Our target is a DUF72 domain-containing protein from a Chloroflexota bacterium, and our binder is a nanobody. The site is an exposed strand edge on the target and the helices beside it.

The target sequence, which may be one domain of the protein: MLPDDRLAVEFRNATWMSERNRAETLSFLGEHGLIYVSVDEPQGFPSSIPPVAAVTNDALAIVRFHGRNAENWKKPGLTAAERFDYSYKKKELEEWLPKIREMAERAKEIHLLMNNCYGDKAVNNAAELAKLLD

The starting nanobody: QVQLQESGGGLVQAGGSLRLSCAVSGIDFGNNNIYWYRQAPGKQRELVAIIPPRGIIIYADSAKGRFTISRDNTKNTVYLQMDNLKPEDTAVYYCNANSESRDYWGQGTQVTVSS

Numbering runs sequentially along each chain, without an antibody scheme. All the structures and outcomes we discuss come from computation, not from measurement.

At the start, the binder's CDR2 lies along the target strand, with G55, I57 and Y59 making backbone hydrogen bonds to I110, L112 and M114. Between them, binder I56 and I58 reach into a hydrophobic surface that includes target L112, L129 and L133. Binder D61 forms a salt bridge with target R64. We compare each candidate with the current lead, initially this starting design.

We begin with two replacements together, G55M and Y59W, which are predicted to destabilize the complex severely. Both positions pair with the target strand, and Y59 also rests against target H111 and L113. The larger side chains may crowd this pairing, but the candidate cannot be placed reliably on the target, and we cannot separate the two effects.

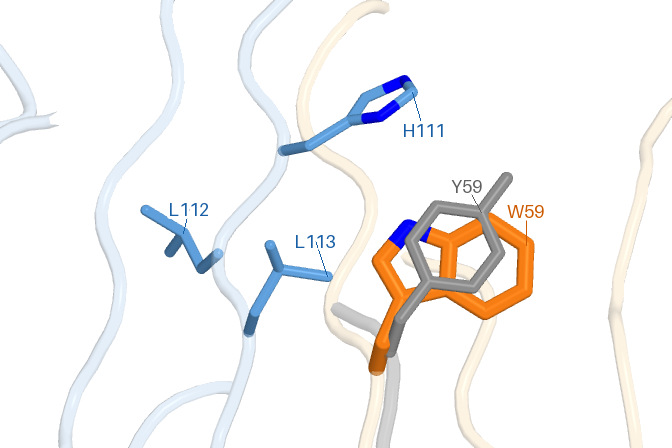
Binder Y59W near target H111, L112 and L113, with the old side chain gray, the new one orange and target residues blue. The close-ups each come from a single predicted structure, whose polar contacts are dashed; the discussion ignores those that don't recur across predictions.

Next is I57A, which is expected to reduce affinity sharply. Binder I57 lies against target E109 and H111 while its backbone bonds to I110 and L112. Alanine offers less surface and favors a strand less, which may be the cost, though there is no trustworthy bound structure to inspect.

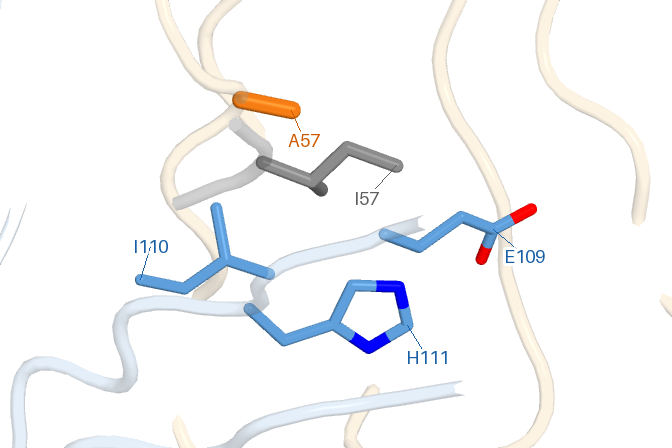
Binder I57A with target E109, I110 and H111.

With N33Y, in CDR1, the nanobody is predicted to bind much more weakly. The asparagine only grazes target A130, K131 and D134. Tyrosine contacts A130 and K131 and hydrogen-bonds to the A130 backbone, but binder I57 loses target E109 and I58 loses M114. Perhaps the new contacts come at the price of shifting CDR2.

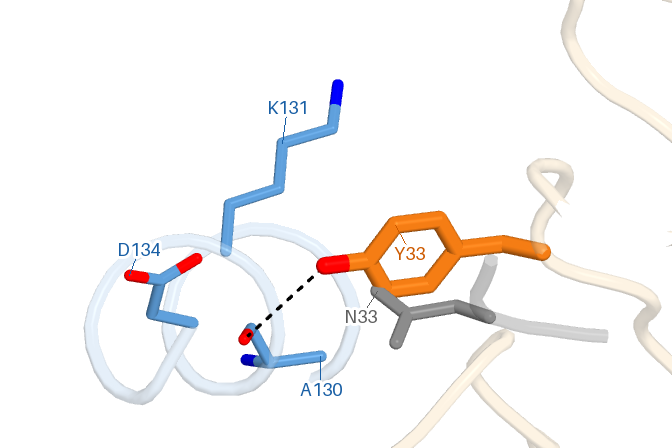
Binder N33Y with target A130, K131 and D134.

The combination of N33F and Y59F is predicted to destabilize the complex. Binder F33 gains contact with target A130 and D134, while F59 keeps the tyrosine's backbone bonds and its contacts with H111 and L113. These contacts do not explain the decline, and neither replacement can be singled out.

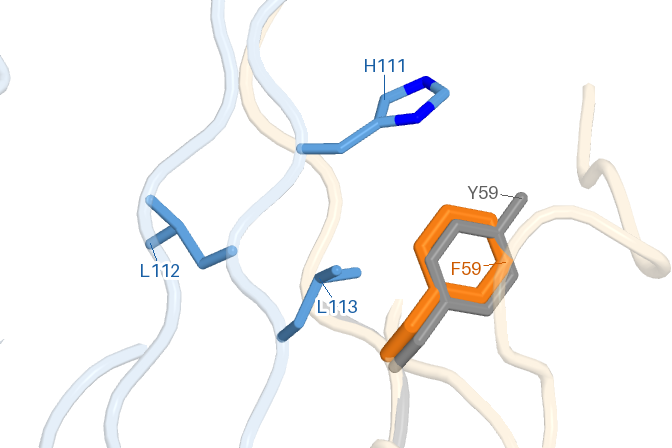
Binder Y59F with target H111, L112 and L113.

For Y59T alone, we expect greatly reduced affinity. Threonine keeps both backbone bonds but no longer covers target H111 and L113. Binder A60 picks up target A122 and V123, while Y35, Y37 and I58 each lose a contact. Backbone pairing therefore seems insufficient here without a ring lying across the strand.

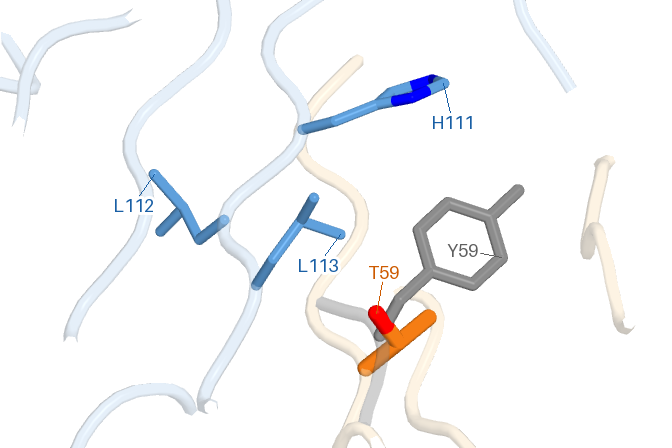
Binder Y59T with target H111, L112 and L113.

Now take G55N with S101G, a candidate predicted to bind more tightly. Binder N55 keeps the glycine's bond to target I110, adds hydrogen bonds to the backbone of A104, A107 and K108, and rests against K108. A small amide is well suited to the exposed backbone where a helix ends and turns. Binder I56 also gains target A104, although binder R54 approaches the similarly charged target R101.

Binder position 101, in CDR3, has no persistent target contact before or after. That makes N55 the likelier contributor, without isolating it. Both replacements are carried forward in the current lead.

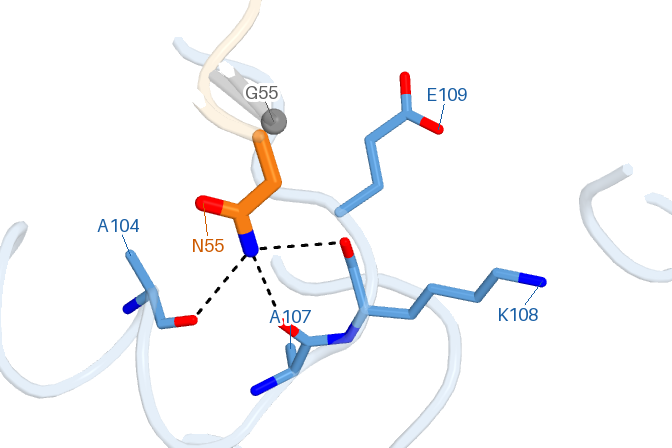
Binder G55N with target A104, A107, K108 and E109.

The replacement I58W is predicted to destabilize the complex greatly. Binder I58 sits among target L112, M114, A126 and A130, between strand and helix. Tryptophan is probably too bulky for that space, although no dependable bound arrangement emerges to confirm it.

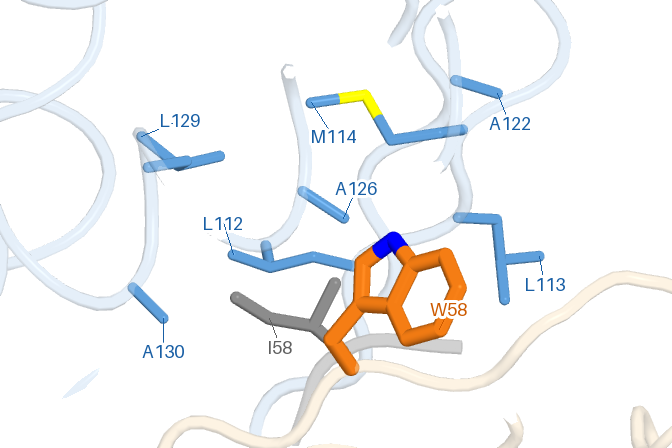
Binder I58W with target L112, L113, M114, A122, A126, L129 and A130.

Changing N55 to tyrosine, N55Y, is expected to reduce affinity. The backbone bond to target I110 survives, but the bonds to A104, A107 and K108 disappear, and binder I56 loses target I100 and A104. Tyrosine can donate a hydrogen bond, but its hydroxyl is presumably too far out to serve this turn.

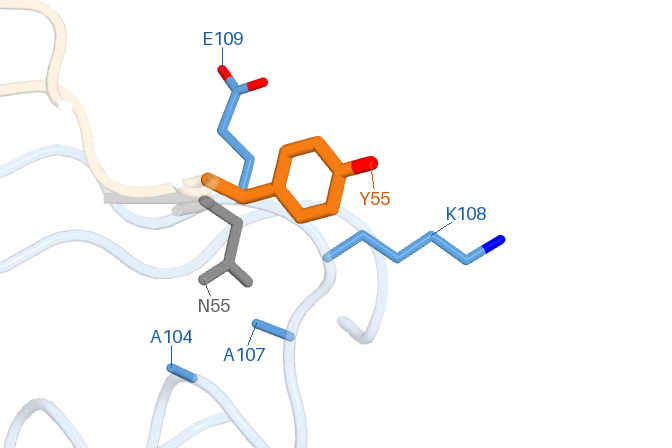
Binder N55Y with target A104, A107, K108 and E109.

With N55V, predicted binding is far weaker. Valine still touches target K108 and pairs with I110, but its side chain cannot replace the asparagine's hydrogen bonds. Binder I56 also loses target A104, and I58 loses M114. Branching close to the backbone may be an added strain where glycine and asparagine fit easily.

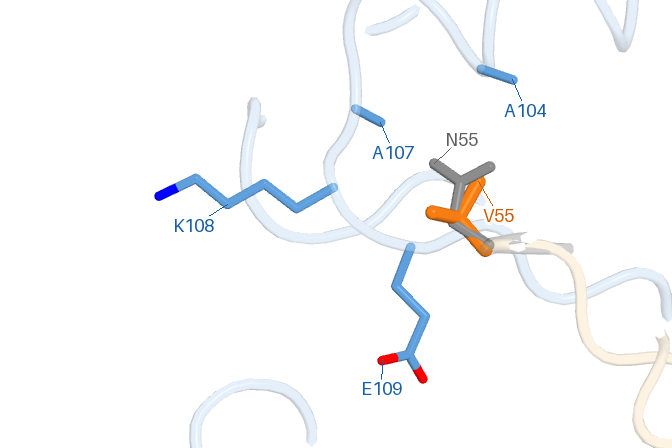
Binder N55V with target A104, A107, K108 and E109.

The next candidate carries P53H and Y59F and is predicted to bind more weakly. Binder P53 only brushes target D134, whereas histidine contacts L133 and bonds to its backbone. Binder P52 gains target A130, and F59 preserves the tyrosine's contacts. However, N55 loses both its bond to and its contact with target K108. That trade may be unfavorable, though the missing tyrosine hydroxyl could also matter.

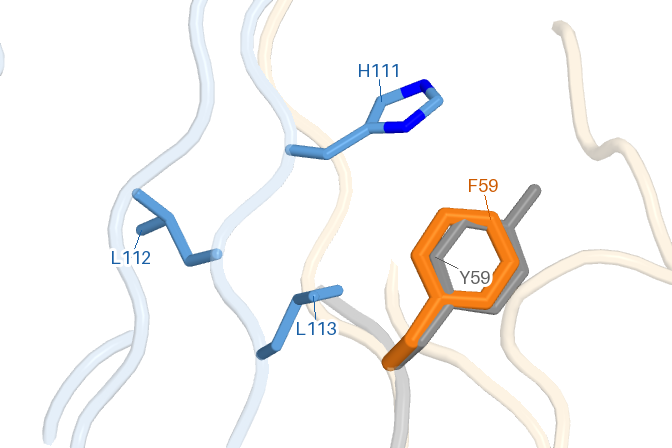
Binder Y59F with target H111, L112 and L113.

We turn to I57E, which is predicted to destabilize the complex. Glutamate keeps the strand pairing and even adds a hydrogen bond to target H111. But it puts a negative charge beside target E109, where isoleucine offered a neutral surface, and binder I56 loses target I100. Repulsion plausibly outweighs the new bond.

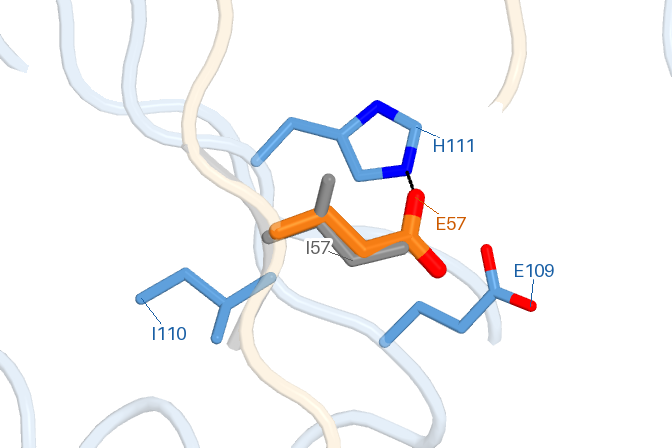
Binder I57E with target E109, I110 and H111.

Together, Y35F and I57F leave predicted affinity essentially unchanged. Binder F35, in CDR1, still meets target A127, and F57 keeps the contacts with E109 and H111 and both backbone bonds. Position 57 appears to have room for a larger nonpolar group, at least in this pairing. The current lead stays as it is.

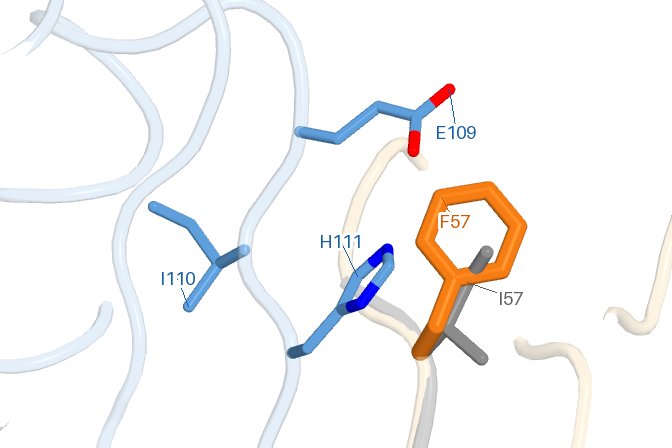
Binder I57F with target E109, I110 and H111.

For N55P with I57V, we expect a large reduction in affinity. Proline retains the backbone bond to target I110 but loses those to A104, A107 and K108. The shorter valine reaches target H111 but not E109, and binder I56 loses target I100 and A104. Either replacement could contribute.

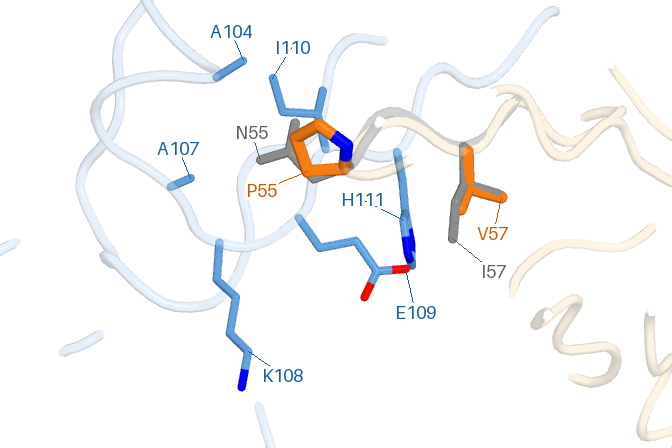
Binder N55P and I57V with target A104, A107, K108, E109, I110 and H111.

On its own, N55P is predicted to destabilize the complex severely. The same hydrogen bonds vanish, as do the same I56 contacts, so proline is enough for a large loss without the valine. It has no hydrogen-bond donor and restricts the backbone, both of which seem ill suited to this turn.

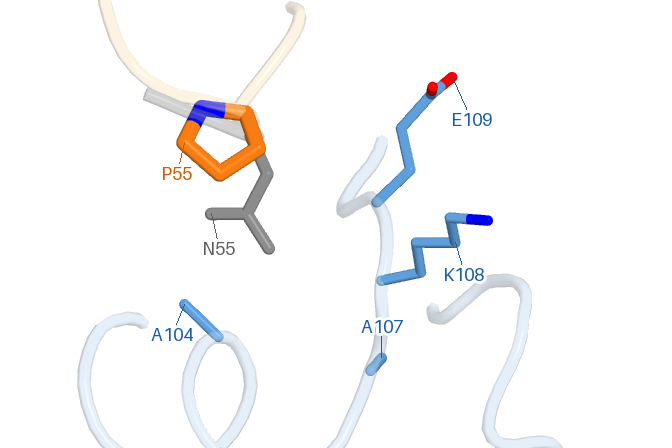
Binder N55P with target A104, A107, K108 and E109.

The candidate with N55K and I56L is predicted to bind far more weakly. Lysine keeps the bonds to target A104 and A107 and still touches K108, but loses the bond to its backbone. Leucine keeps target I110, L112 and L133 while giving up I100 and A104. A flexible donor and a differently branched hydrophobe may each fit less well, but we cannot apportion the loss.

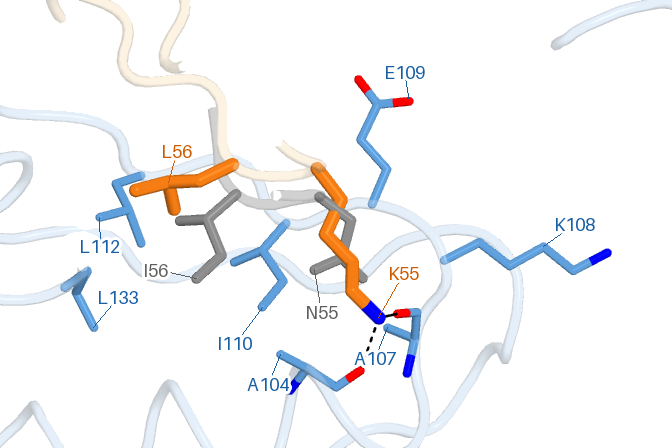
Binder N55K and I56L with target A104, A107, K108, E109, I110, L112 and L133.

Combining N33L with Y59G is expected to reduce affinity substantially. Binder L33 makes firmer contact with target A130 and D134 than asparagine does. Glycine retains the backbone pairing but leaves H111 and L113 uncovered, and binder I56 and I58 each lose a contact. This echoes Y59T, although L33 may share responsibility.

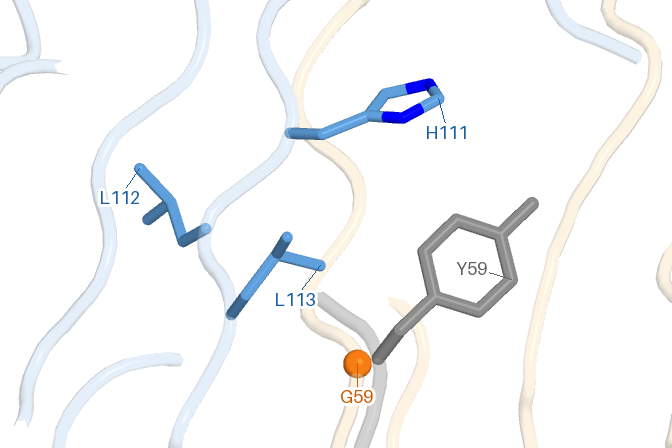
Binder Y59G with target H111, L112 and L113.

With I56K and Y59L, the complex is predicted to be strongly destabilized. Lysine brings a charge to a hydrophobic patch and keeps only target I100 and L133, losing A104, I110 and L112. Leucine reaches target L113 but not H111. The contact from binder I58 to target M114 and the D61 salt bridge also go. Both replacements thin the nonpolar interface, so either may be costly.

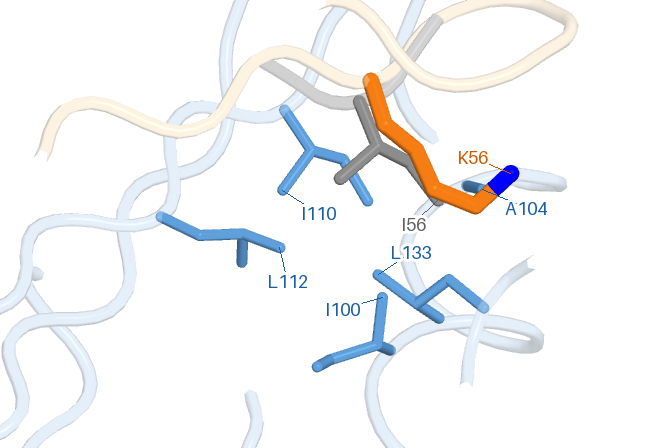
Binder I56K with target I100, A104, I110, L112 and L133.

The replacement P52L, in CDR2, is expected to enhance affinity. Proline has no lasting contact with the target here, whereas leucine reaches A130 and L133, plausibly extending the hydrophobic interface along the helix. Binder R54 also no longer sits near target R101. The gain comes despite losing the contact between binder I56 and target I100 and the salt bridge between binder D61 and target R64. This candidate becomes the current lead.

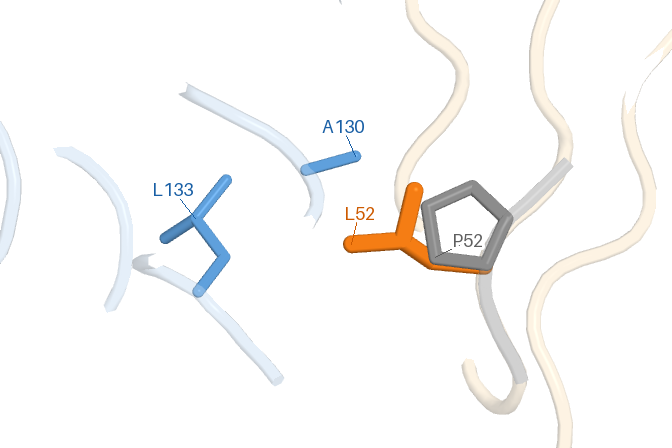
Binder P52L with target A130 and L133.

That gives us the best design overall, carrying P52L, G55N and S101G. It has a confidently modelled interface and is predicted to bind much more tightly than the starting nanobody.

Its sequence is: QVQLQESGGGLVQAGGSLRLSCAVSGIDFGNNNIYWYRQAPGKQRELVAIILPRNIIIYADSAKGRFTISRDNTKNTVYLQMDNLKPEDTAVYYCNANSEGRDYWGQGTQVTVSS

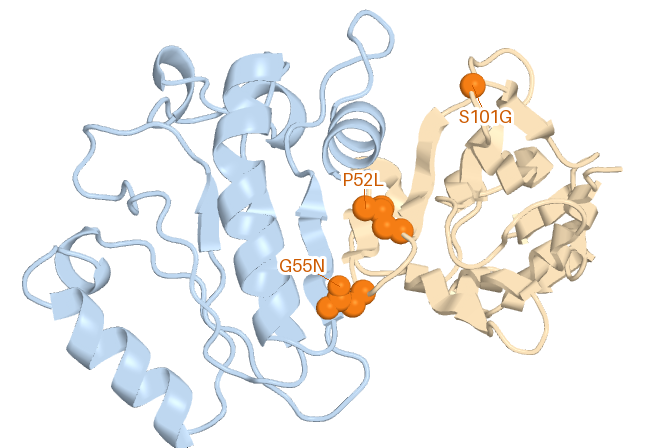
The whole final complex, with the target pale blue, the binder pale orange and side chains that differ from the start as orange spheres.

So what does this target want? The predictions favor a CDR2 that pairs with its exposed strand, with binder positions 55, 57, 59 and 61 bonding to the backbone of target I110, L112 and M114. The side chains along that stretch matter too. At 55 they favor asparagine, whose compact amide can engage the turn at target A104, A107 and K108. At 57 they favor a sizeable nonpolar residue over target E109 and H111, isoleucine or possibly phenylalanine, and at 59 a tyrosine covering H111 and L113.

Toward the helices, the predictions favor aliphatic side chains: isoleucine at binder 56 and 58 and leucine at 52, supported by L47 and I50. Together these cover target A104, L112, M114, A126, L129, A130 and L133.

They disfavor proline, valine or tyrosine at binder 55, alanine or a negative charge at 57, tryptophan at 58 and a small residue at 59. Lysine at 56 and larger residues at 33 also look unpromising, though mostly on the evidence of paired replacements. Above all, the predictions favor added contacts that leave the CDR2 strand and its turn well seated.